# Substitutions in a helical minibinder against a bacterial metal-binding protein

Target, a metal-binding protein from Pseudomonadota: MRRFRVFLYWLGLWSMVSGVNAADVETLPSVKVYVPKVCLACIEWAQYLRQNGFTVTLDDTQDMVAIKRRYGITADLEARHTAVVGGYFVEGHVPAEDIKLMLLEKPKALGLAVPGAPRGAPGLDAMIGTGCETGCTILEGSGVSNRVRRELYNTVLVSRKGKTSVFARH

Starting binder, 85 residues: ESIRERFKRKYRKKLEEYKDDPELYNFAKKLLRYFEEYSKKYGSGAEEFERQAEEYLEIKRRVVRERRRRRRRRRRRRRRRRRRR

Computed backbone of the complex, before any changes:
């Protein structure tokens, strides 16, 4: 009886310590990022995703025009880089939290996009001044380069028919 | 001197220049690390990388300079308010 009780105690602890749950919860799909050659902003975004729990590989060997066409990314949605994750495309400097929410909700969609390169989007945030929060609108003027402010932007959801809707506001 | 060696030499000089400015130092150090990773993978494109790195570094310098100017103005306003009370 005493050896049997010790065995059950060790088996219970061993099963909980082996905790398959921790590995399952933290595993995100890998991200493949198609990038043009020599894209510093794309590298910044890839590192940002790695810091947010993604495994990321960069592929700069593909024709980016062909990649945009393959995934049905129209000119109005385009950024420099195109990522693929969990069967979705992710176009441009999309925040990691938006990607994670998409992967959780699994919408019937092609993917997410942040068109262009908004100042202050992930991988572009080196271009903003401190003390300027969300909602700091850039005032246009001749020689605007002296003022560095973040832009407001949306992450859009792209439907299977190519229609867009707002997924998240930033 | 190769473009790769010129870039490394230039950025090591920037690290010495920025030694008392952690934000610029760390940013220049990051750009040097990215260049080293990219230049190992690519035999070409070093000139375009240098161009992008210089653009980003100049923007970062402007951001840091503008932030410091704002902090100085806020401190002067707080001192003037304290003296009037």
């Amino acid at each position: 009886m005493r050896r049997f009780r010790v065995f059950l105690y060790w088996l219970g602890l061993w099963s909980m310590v082996s905790g398959v749950n921790a590995a399952d919860v933290e595993t995100l799909p890998s991200v493949k990022v198609y990038v043009p050659k020599v894209c510093l902003a794309c590298i910044e975004w890839a590192q940002y995703l790695r810091q947010n729990g993604f495994t990321v590989t960069l592929d700069d060997t593909q024709d980016m025009v062909a990649i945009k066409r393959r995934y049905g990314i129209t000119a109005d949605l385009e950024a420099r880089h195109t990522a693929v994750v969990g069967g979705y495309f992710v176009e441009g400097h999309v925040p990691a939290e938006d990607i994670k929410l998409m992967l959780l909700e699994k919408p019937k969609a092609l993917g997410l996009a942040v068109p262009g390169a908004p100042r202050g989007a992930p991988g572009l945030d080196a271009m903003i001044g401190t003390g300027c929060e969300t909602g700091c609108t850039i005032l246009e003027g001749s020689g605007v380069s002296n003022r560095v402010r973040r832009e407001l932007y949306n992450t859009v959801l792209v439907s299977r028919k190519g229609k867009t809707s707002v997924f998240a506001r930033h | 001197e190769s473009i790769r060696e010129r870039f490394k030499r230039k950025y090591r000089k920037k690290l010495e220049e920025y030694k008392d400015d952690p934000e610029l130092y760390n940013f220049a150090k990051k750009l040097l690390r990215y260049f080293e990773e990219y230049s190992k993978k690519y035999g070409s494109g070093a000139e375009e990388f240098e161009r992008q790195a210089e653009e980003y570094l100049e923007i970062k310098r402007r951001v840091v300079r503008e932030r410091r100017r704002r902090r100085r103005r806020r401190r002067r306003r707080r001192r003037r308010r304290r003296r009037r009370r």

The binder's second and third helices lie against a target surface formed by Lys37, Val38, the helix from Leu40 to Gln47, Asp60, and loops around Met127 and Val148. Structures and binding effects throughout are a model's predictions, plausible but never measured. Each design is built on and compared with the best so far, called the template.

## Helix 3 and the target's Ala126–Thr130 loop

R70K replaces a binder arginine that hydrogen-bonds to the backbone of the target's Thr130. The design ties with the template in silico and is not kept. Lys70 finds no steady partner and the pose shifts, suggesting that this hydrogen bond is dispensable.

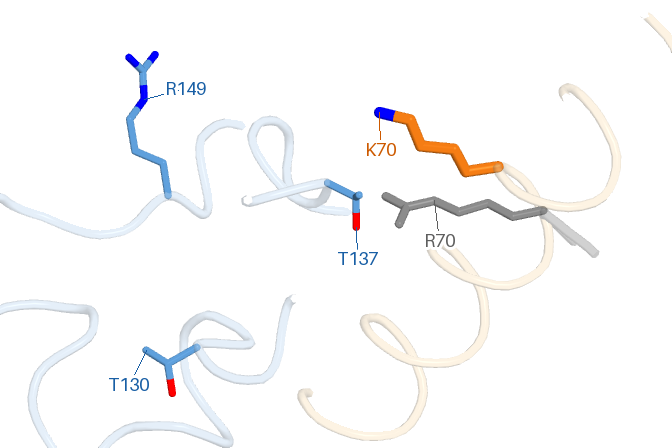
R70K near target Thr130, with the old side chain gray, the new one orange and target residues blue. Only one of the repeated predictions is pictured each time, with dashes for its possible hydrogen bonds; the text follows the consensus of the predictions, so the two can differ.

V63A trims a valine resting on the target's Ile128, Gly129 and Val148. Predicted binding is essentially unchanged, and valine stays. Alanine makes no lasting contact, so this packing seems to contribute little in the starting pose.

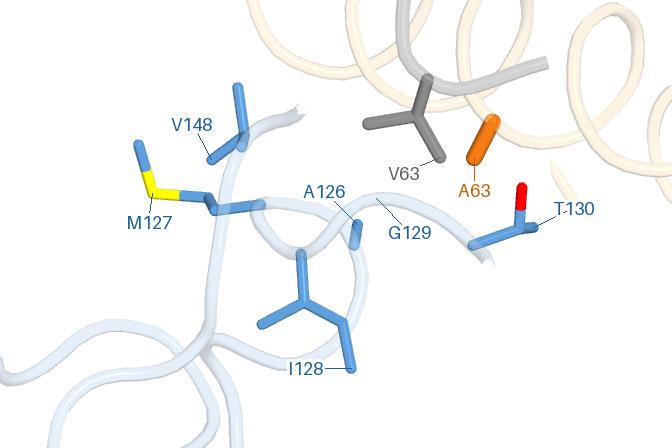
V63A beside target Ile128, Gly129 and Val148.

## Helix 2 and the loop that follows

Y34H, Y38M and A53L come together. Binder Tyr34 lies across the target's Leu40, Ile43, Glu44 and Gln47, hydrogen-bonding to Glu44; Tyr38 touches Ile43, and Ala53 grazes Leu40. This design is a far poorer predicted binder and is dropped. The model cannot place it reliably, leaving no new contacts to interpret. Lost tyrosine packing or crowding by leucine could each be responsible.

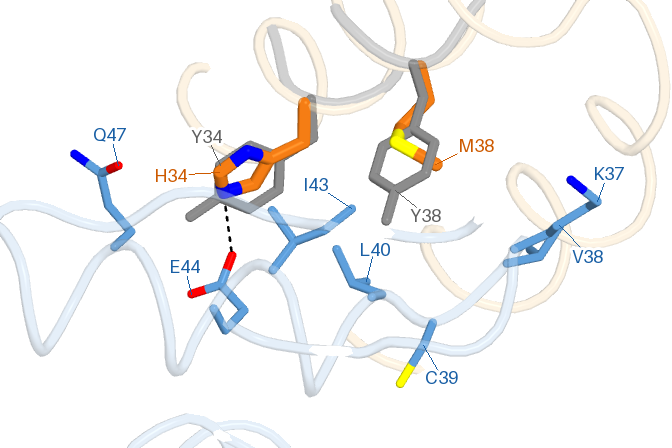
Y34H and Y38M near target Leu40, Ile43, Glu44 and Gln47.

Y42H changes a loop tyrosine that leans on the target's Asp60 and hydrogen-bonds to it. The substitution is predicted to boost binding, and the design becomes the template. Histidine keeps the hydrogen bond with a smaller ring, while binder Leu31 and Tyr34 lose their packing against target Leu40. These contacts do not explain the gain.

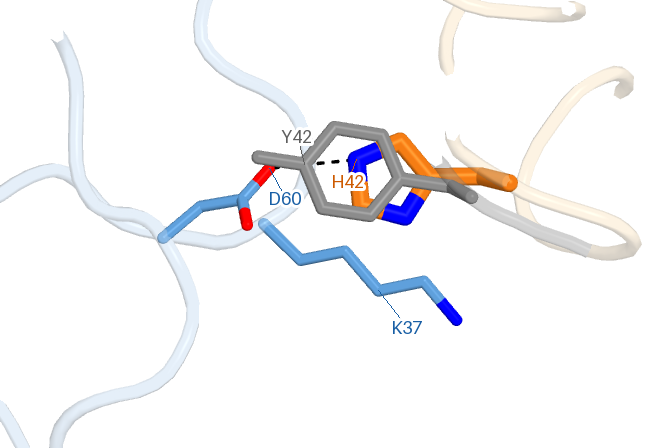
Y42H beside target Lys37 and Asp60.

## Along helix 3

R70E reverses the charge of an arginine that now rests on the target's Cys136. The design performs like the template in silico and is set aside. Glu70 only brushes target Glu133 and Thr134, and the position appears indifferent to charge here.

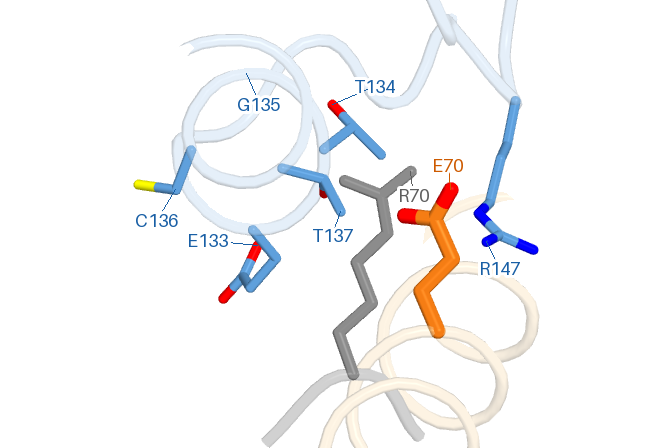
R70E near target Glu133, Thr134 and Cys136.

F49M replaces a phenylalanine lying against the target's Val38 and Leu40. The result underperforms in silico, so Phe49 remains. Methionine reaches the same residues, which suggests that a broad, rigid ring suits this nonpolar patch better than a flexible chain.

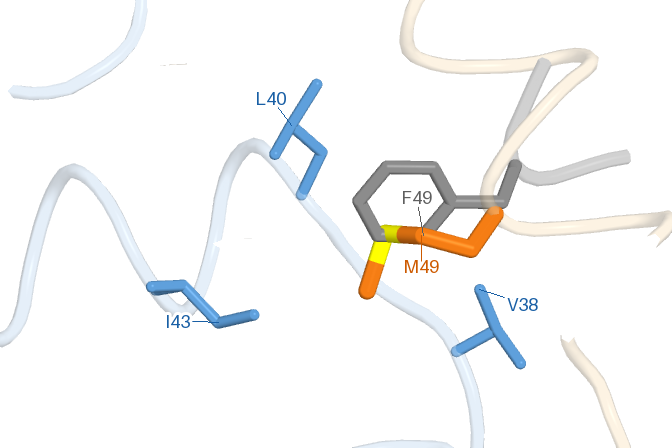
F49M against target Val38 and Leu40.

R62Y exchanges an arginine in contact with the target's Val144. Predicted binding holds level, and the template stands. Tyrosine touches both Val144 and Val148, but the added nonpolar contact brings no evident benefit.

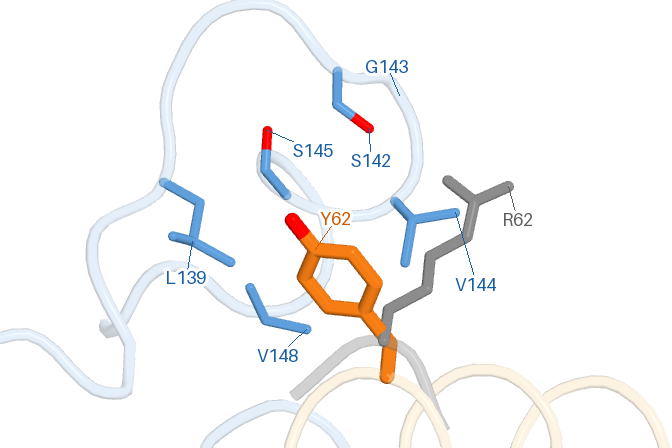
R62Y beside target Val144 and Val148.

The next design combines S44D, R62E, R67M and R68E. Binder Ser44 grazes the target's Lys37, Arg62 rests on Val144, Arg67 skims Thr130 and Gly131, and Arg68 has no steady partner. It outperforms the template in silico, and all four substitutions carry forward.

In a shifted pose, Asp44 forms a salt bridge with target Lys37. Glu62 pairs with target Arg147, hydrogen-bonds to Ser145 and touches Val148. Met67 merely brushes target Thr134, and Glu68 stays free. Matching acids to the target's basic side chains is a plausible reason, though no substitution can be credited alone.

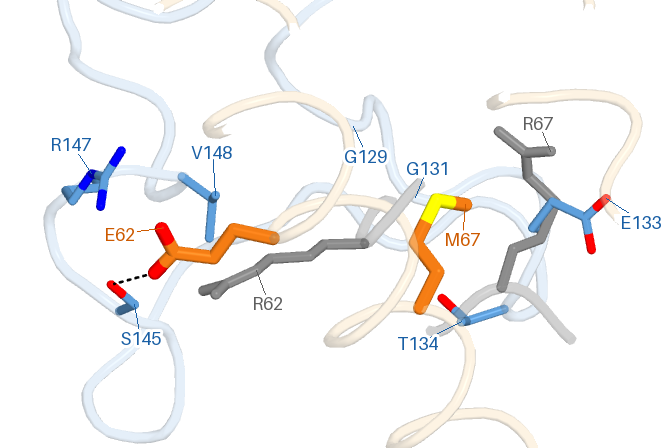
R62E and R67M near target Thr134, Ser145, Arg147 and Val148.

## Around the target's Leu40

L31Y, Y34I, F49Q and A53D alter the residues facing this leucine and its neighbors. Binder Leu31 and Ala53 graze it, Phe49 covers it and Val38, and Tyr34 contacts Ile43 and hydrogen-bonds to Glu44. The set is predicted to diminish binding sharply and is discarded.

The binder adopts a different pose, with Tyr31 across target residues Val38, Cys39, Leu40 and Ile43, and Ile34 on Val38. Gln49 and Asp53 have no steady partners. Putting polar groups opposite a nonpolar patch probably hurts, as may losing Tyr34.

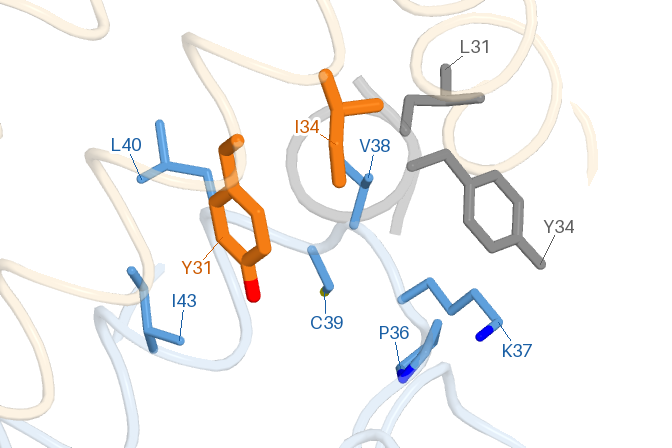
L31Y and Y34I near target Val38, Leu40 and Ile43, with the old binder laid onto the new pose.

Y56M, I59E and R70E arrive as a group. Binder Tyr56 sits on the target's Leu40 and Ala41, hydrogen-bonding to the Ala41 backbone. Ile59 skims Arg147 and Val148, and Arg70 now hydrogen-bonds to the Glu140 backbone. This is a better predicted binder and takes over as template.

Met56 lies on target Leu40 and Glu44, Glu59 remains marginal, and Glu70 rests on Ile138. Elsewhere, binder Val63 gains contact with target Met127, and Met67 with Thr130. Helix 3 may seat better, offsetting the lost hydrogen bonds. R70E alone was neutral on an earlier template, and each substitution's share here is unknown.

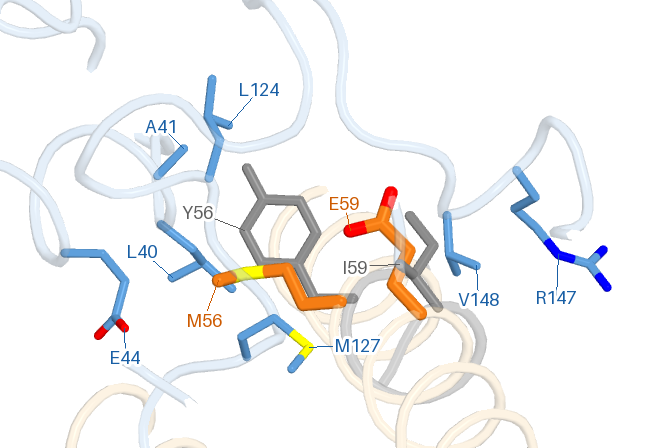
Y56M and I59E near target Leu40, Ala41, Glu44 and Arg147.

## Helix 3 and its neighboring loop

E54D shortens a glutamate with no steady target contact. The design is an equivalent predicted binder and is not adopted. Aspartate also stays clear of the target, which probably explains the tolerance despite small contact changes nearby.

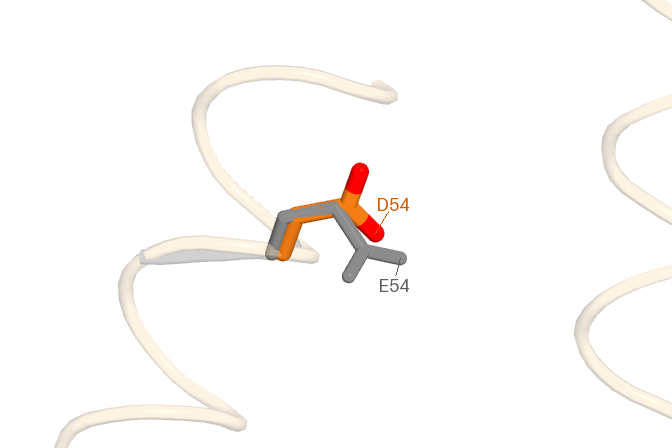
E54D, with no target residue close enough to draw.

Q52E accompanies two reversions, E62R and M67R. Binder Gln52 hydrogen-bonds to the backbone of the target's Val38 and Leu40. Glu62 engages Ser145, Arg147 and Val148, and Met67 lies on Thr130, Cys132 and Ile138. The design underperforms in silico and is left behind.

Glu52 gains a salt bridge with target Arg80 but loses the Val38 hydrogen bond, as might be expected without glutamine's amide donor. Arg62 only grazes target Val148, and Arg67 disengages. The pose shifts, and binder Lys60 loses its hydrogen bonds to the target backbone. Together these losses seem to outweigh the new salt bridge.

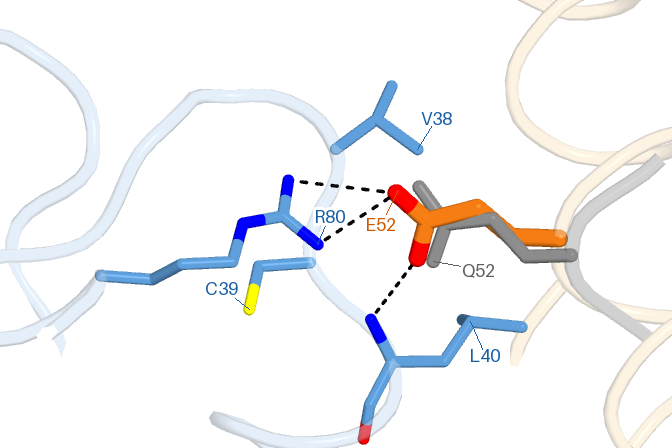
Q52E beside target Val38, Leu40 and Arg80.

E23S, G45L and Q52R involve binder Glu23, which touches the target's Thr130, Gly45, which skims Val38, and Gln52 with its backbone hydrogen bonds. Predicted binding is greatly diminished, and none is retained.

Ser23 loses contact, Leu45 lies on target Lys37 and Val38, and Arg52 touches Val38 without either hydrogen bond. The pose shifts and the salt bridge from binder Asp44 to target Lys37 breaks. Added bulk at 45 or 52 may displace this end of the interface.

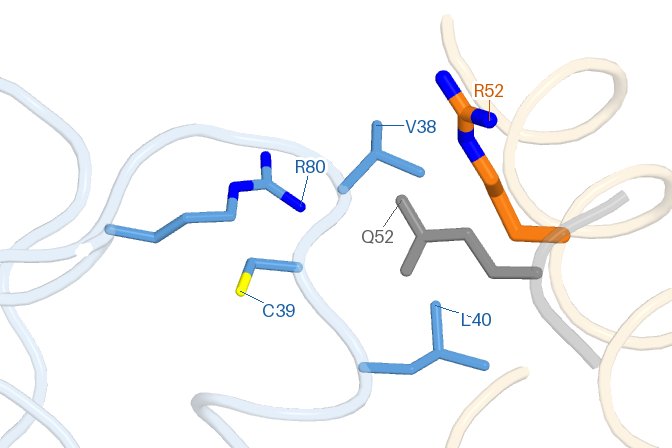
Q52R beside target Val38, Leu40 and Arg80.

H42Y, D44T and K60Y change three polar contacts. Binder His42 touches the target's Lys37 and hydrogen-bonds to Asp60, Asp44 pairs with Lys37, and Lys60 hydrogen-bonds to the backbone of Ala126 and Ile128. The design underperforms by a wide margin in silico, so the template is unchanged.

Tyr42 preserves histidine's contacts, but Thr44 loses the salt bridge. In a shifted pose, Tyr60 rests on target Met127 and Ile128 without lysine's hydrogen bonds. Either loss could matter, and tyrosine was already the less favored residue at 42.

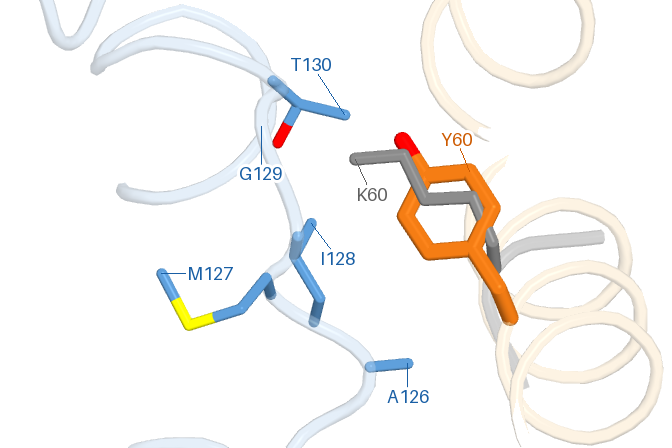
K60Y beside target Ala126, Met127 and Ile128.

F27L, E58D, E66D and E70N each shrink a side chain. Binder Phe27 grazes the target's Glu44, Glu58 forms a salt bridge with Arg147, Glu66 touches Leu139, and Glu70 touches Ile138. The design matches the template in silico without replacing it.

Leu27 loses contact, while Asp58 and Asn70 barely reach the target. Asp66 moves onto target Val144 and hydrogen-bonds to the Ser145 backbone. The losses may be minor, or balanced by the new contacts.

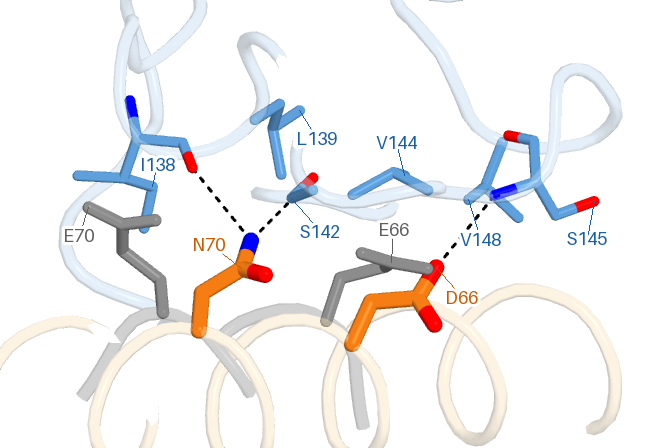
E66D and E70N near target Ile138, Leu139, Val144 and Ser145.

## The complete interface

The best design carries Y42H, S44D, Y56M, I59E, R62E, R67M, R68E and R70E. It is a far better predicted binder than the start, and its interface is modelled with confidence.

Final sequence: ESIRERFKRKYRKKLEEYKDDPELYNFAKKLLRYFEEYSKKHGDGAEEFERQAEEMLEEKREVVREMERERRRRRRRRRRRRRRR

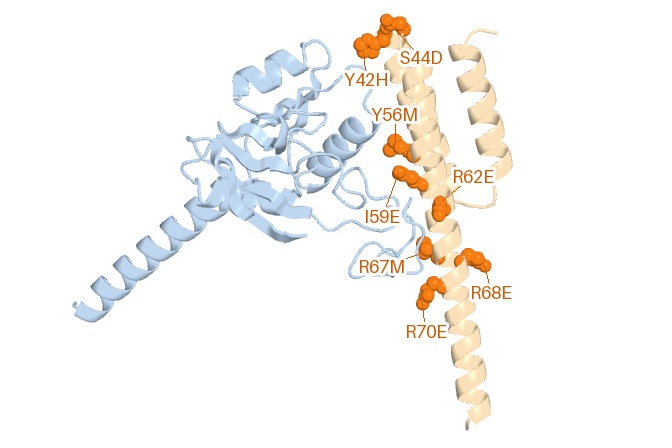
The final complex, with the target pale blue, the binder pale orange and side chains that differ from the start as orange spheres.

The predictions favor nonpolar cover over the target's Val38, Leu40 and Ile43, supplied by binder Tyr34, Tyr38, Phe49 and Met56, with Gln52 bonding to the backbone alongside. Across the site, binder Val63 and Met67 meet the nonpolar loop residues Met127, Ile138 and Leu139.

Around this packing, the favored polar groups complement the target: His42 at its Asp60, Asp44 at its Lys37, Glu62 at its Arg147, and Lys60 at the backbone of its Ala126 and Ile128. Only His42 and Phe49 are supported by single substitutions; evidence for the others comes from combinations or contacts alone. Binder positions 54 and 70 appear tolerant.

The predictions disfavor methionine at 49 and tyrosine at 42. They also argue against combinations that remove Tyr34, put polar residues opposite target Leu40, add bulk at 45 and 52, restore arginine at 62 and 67, or strip away the contacts of Asp44 and Lys60.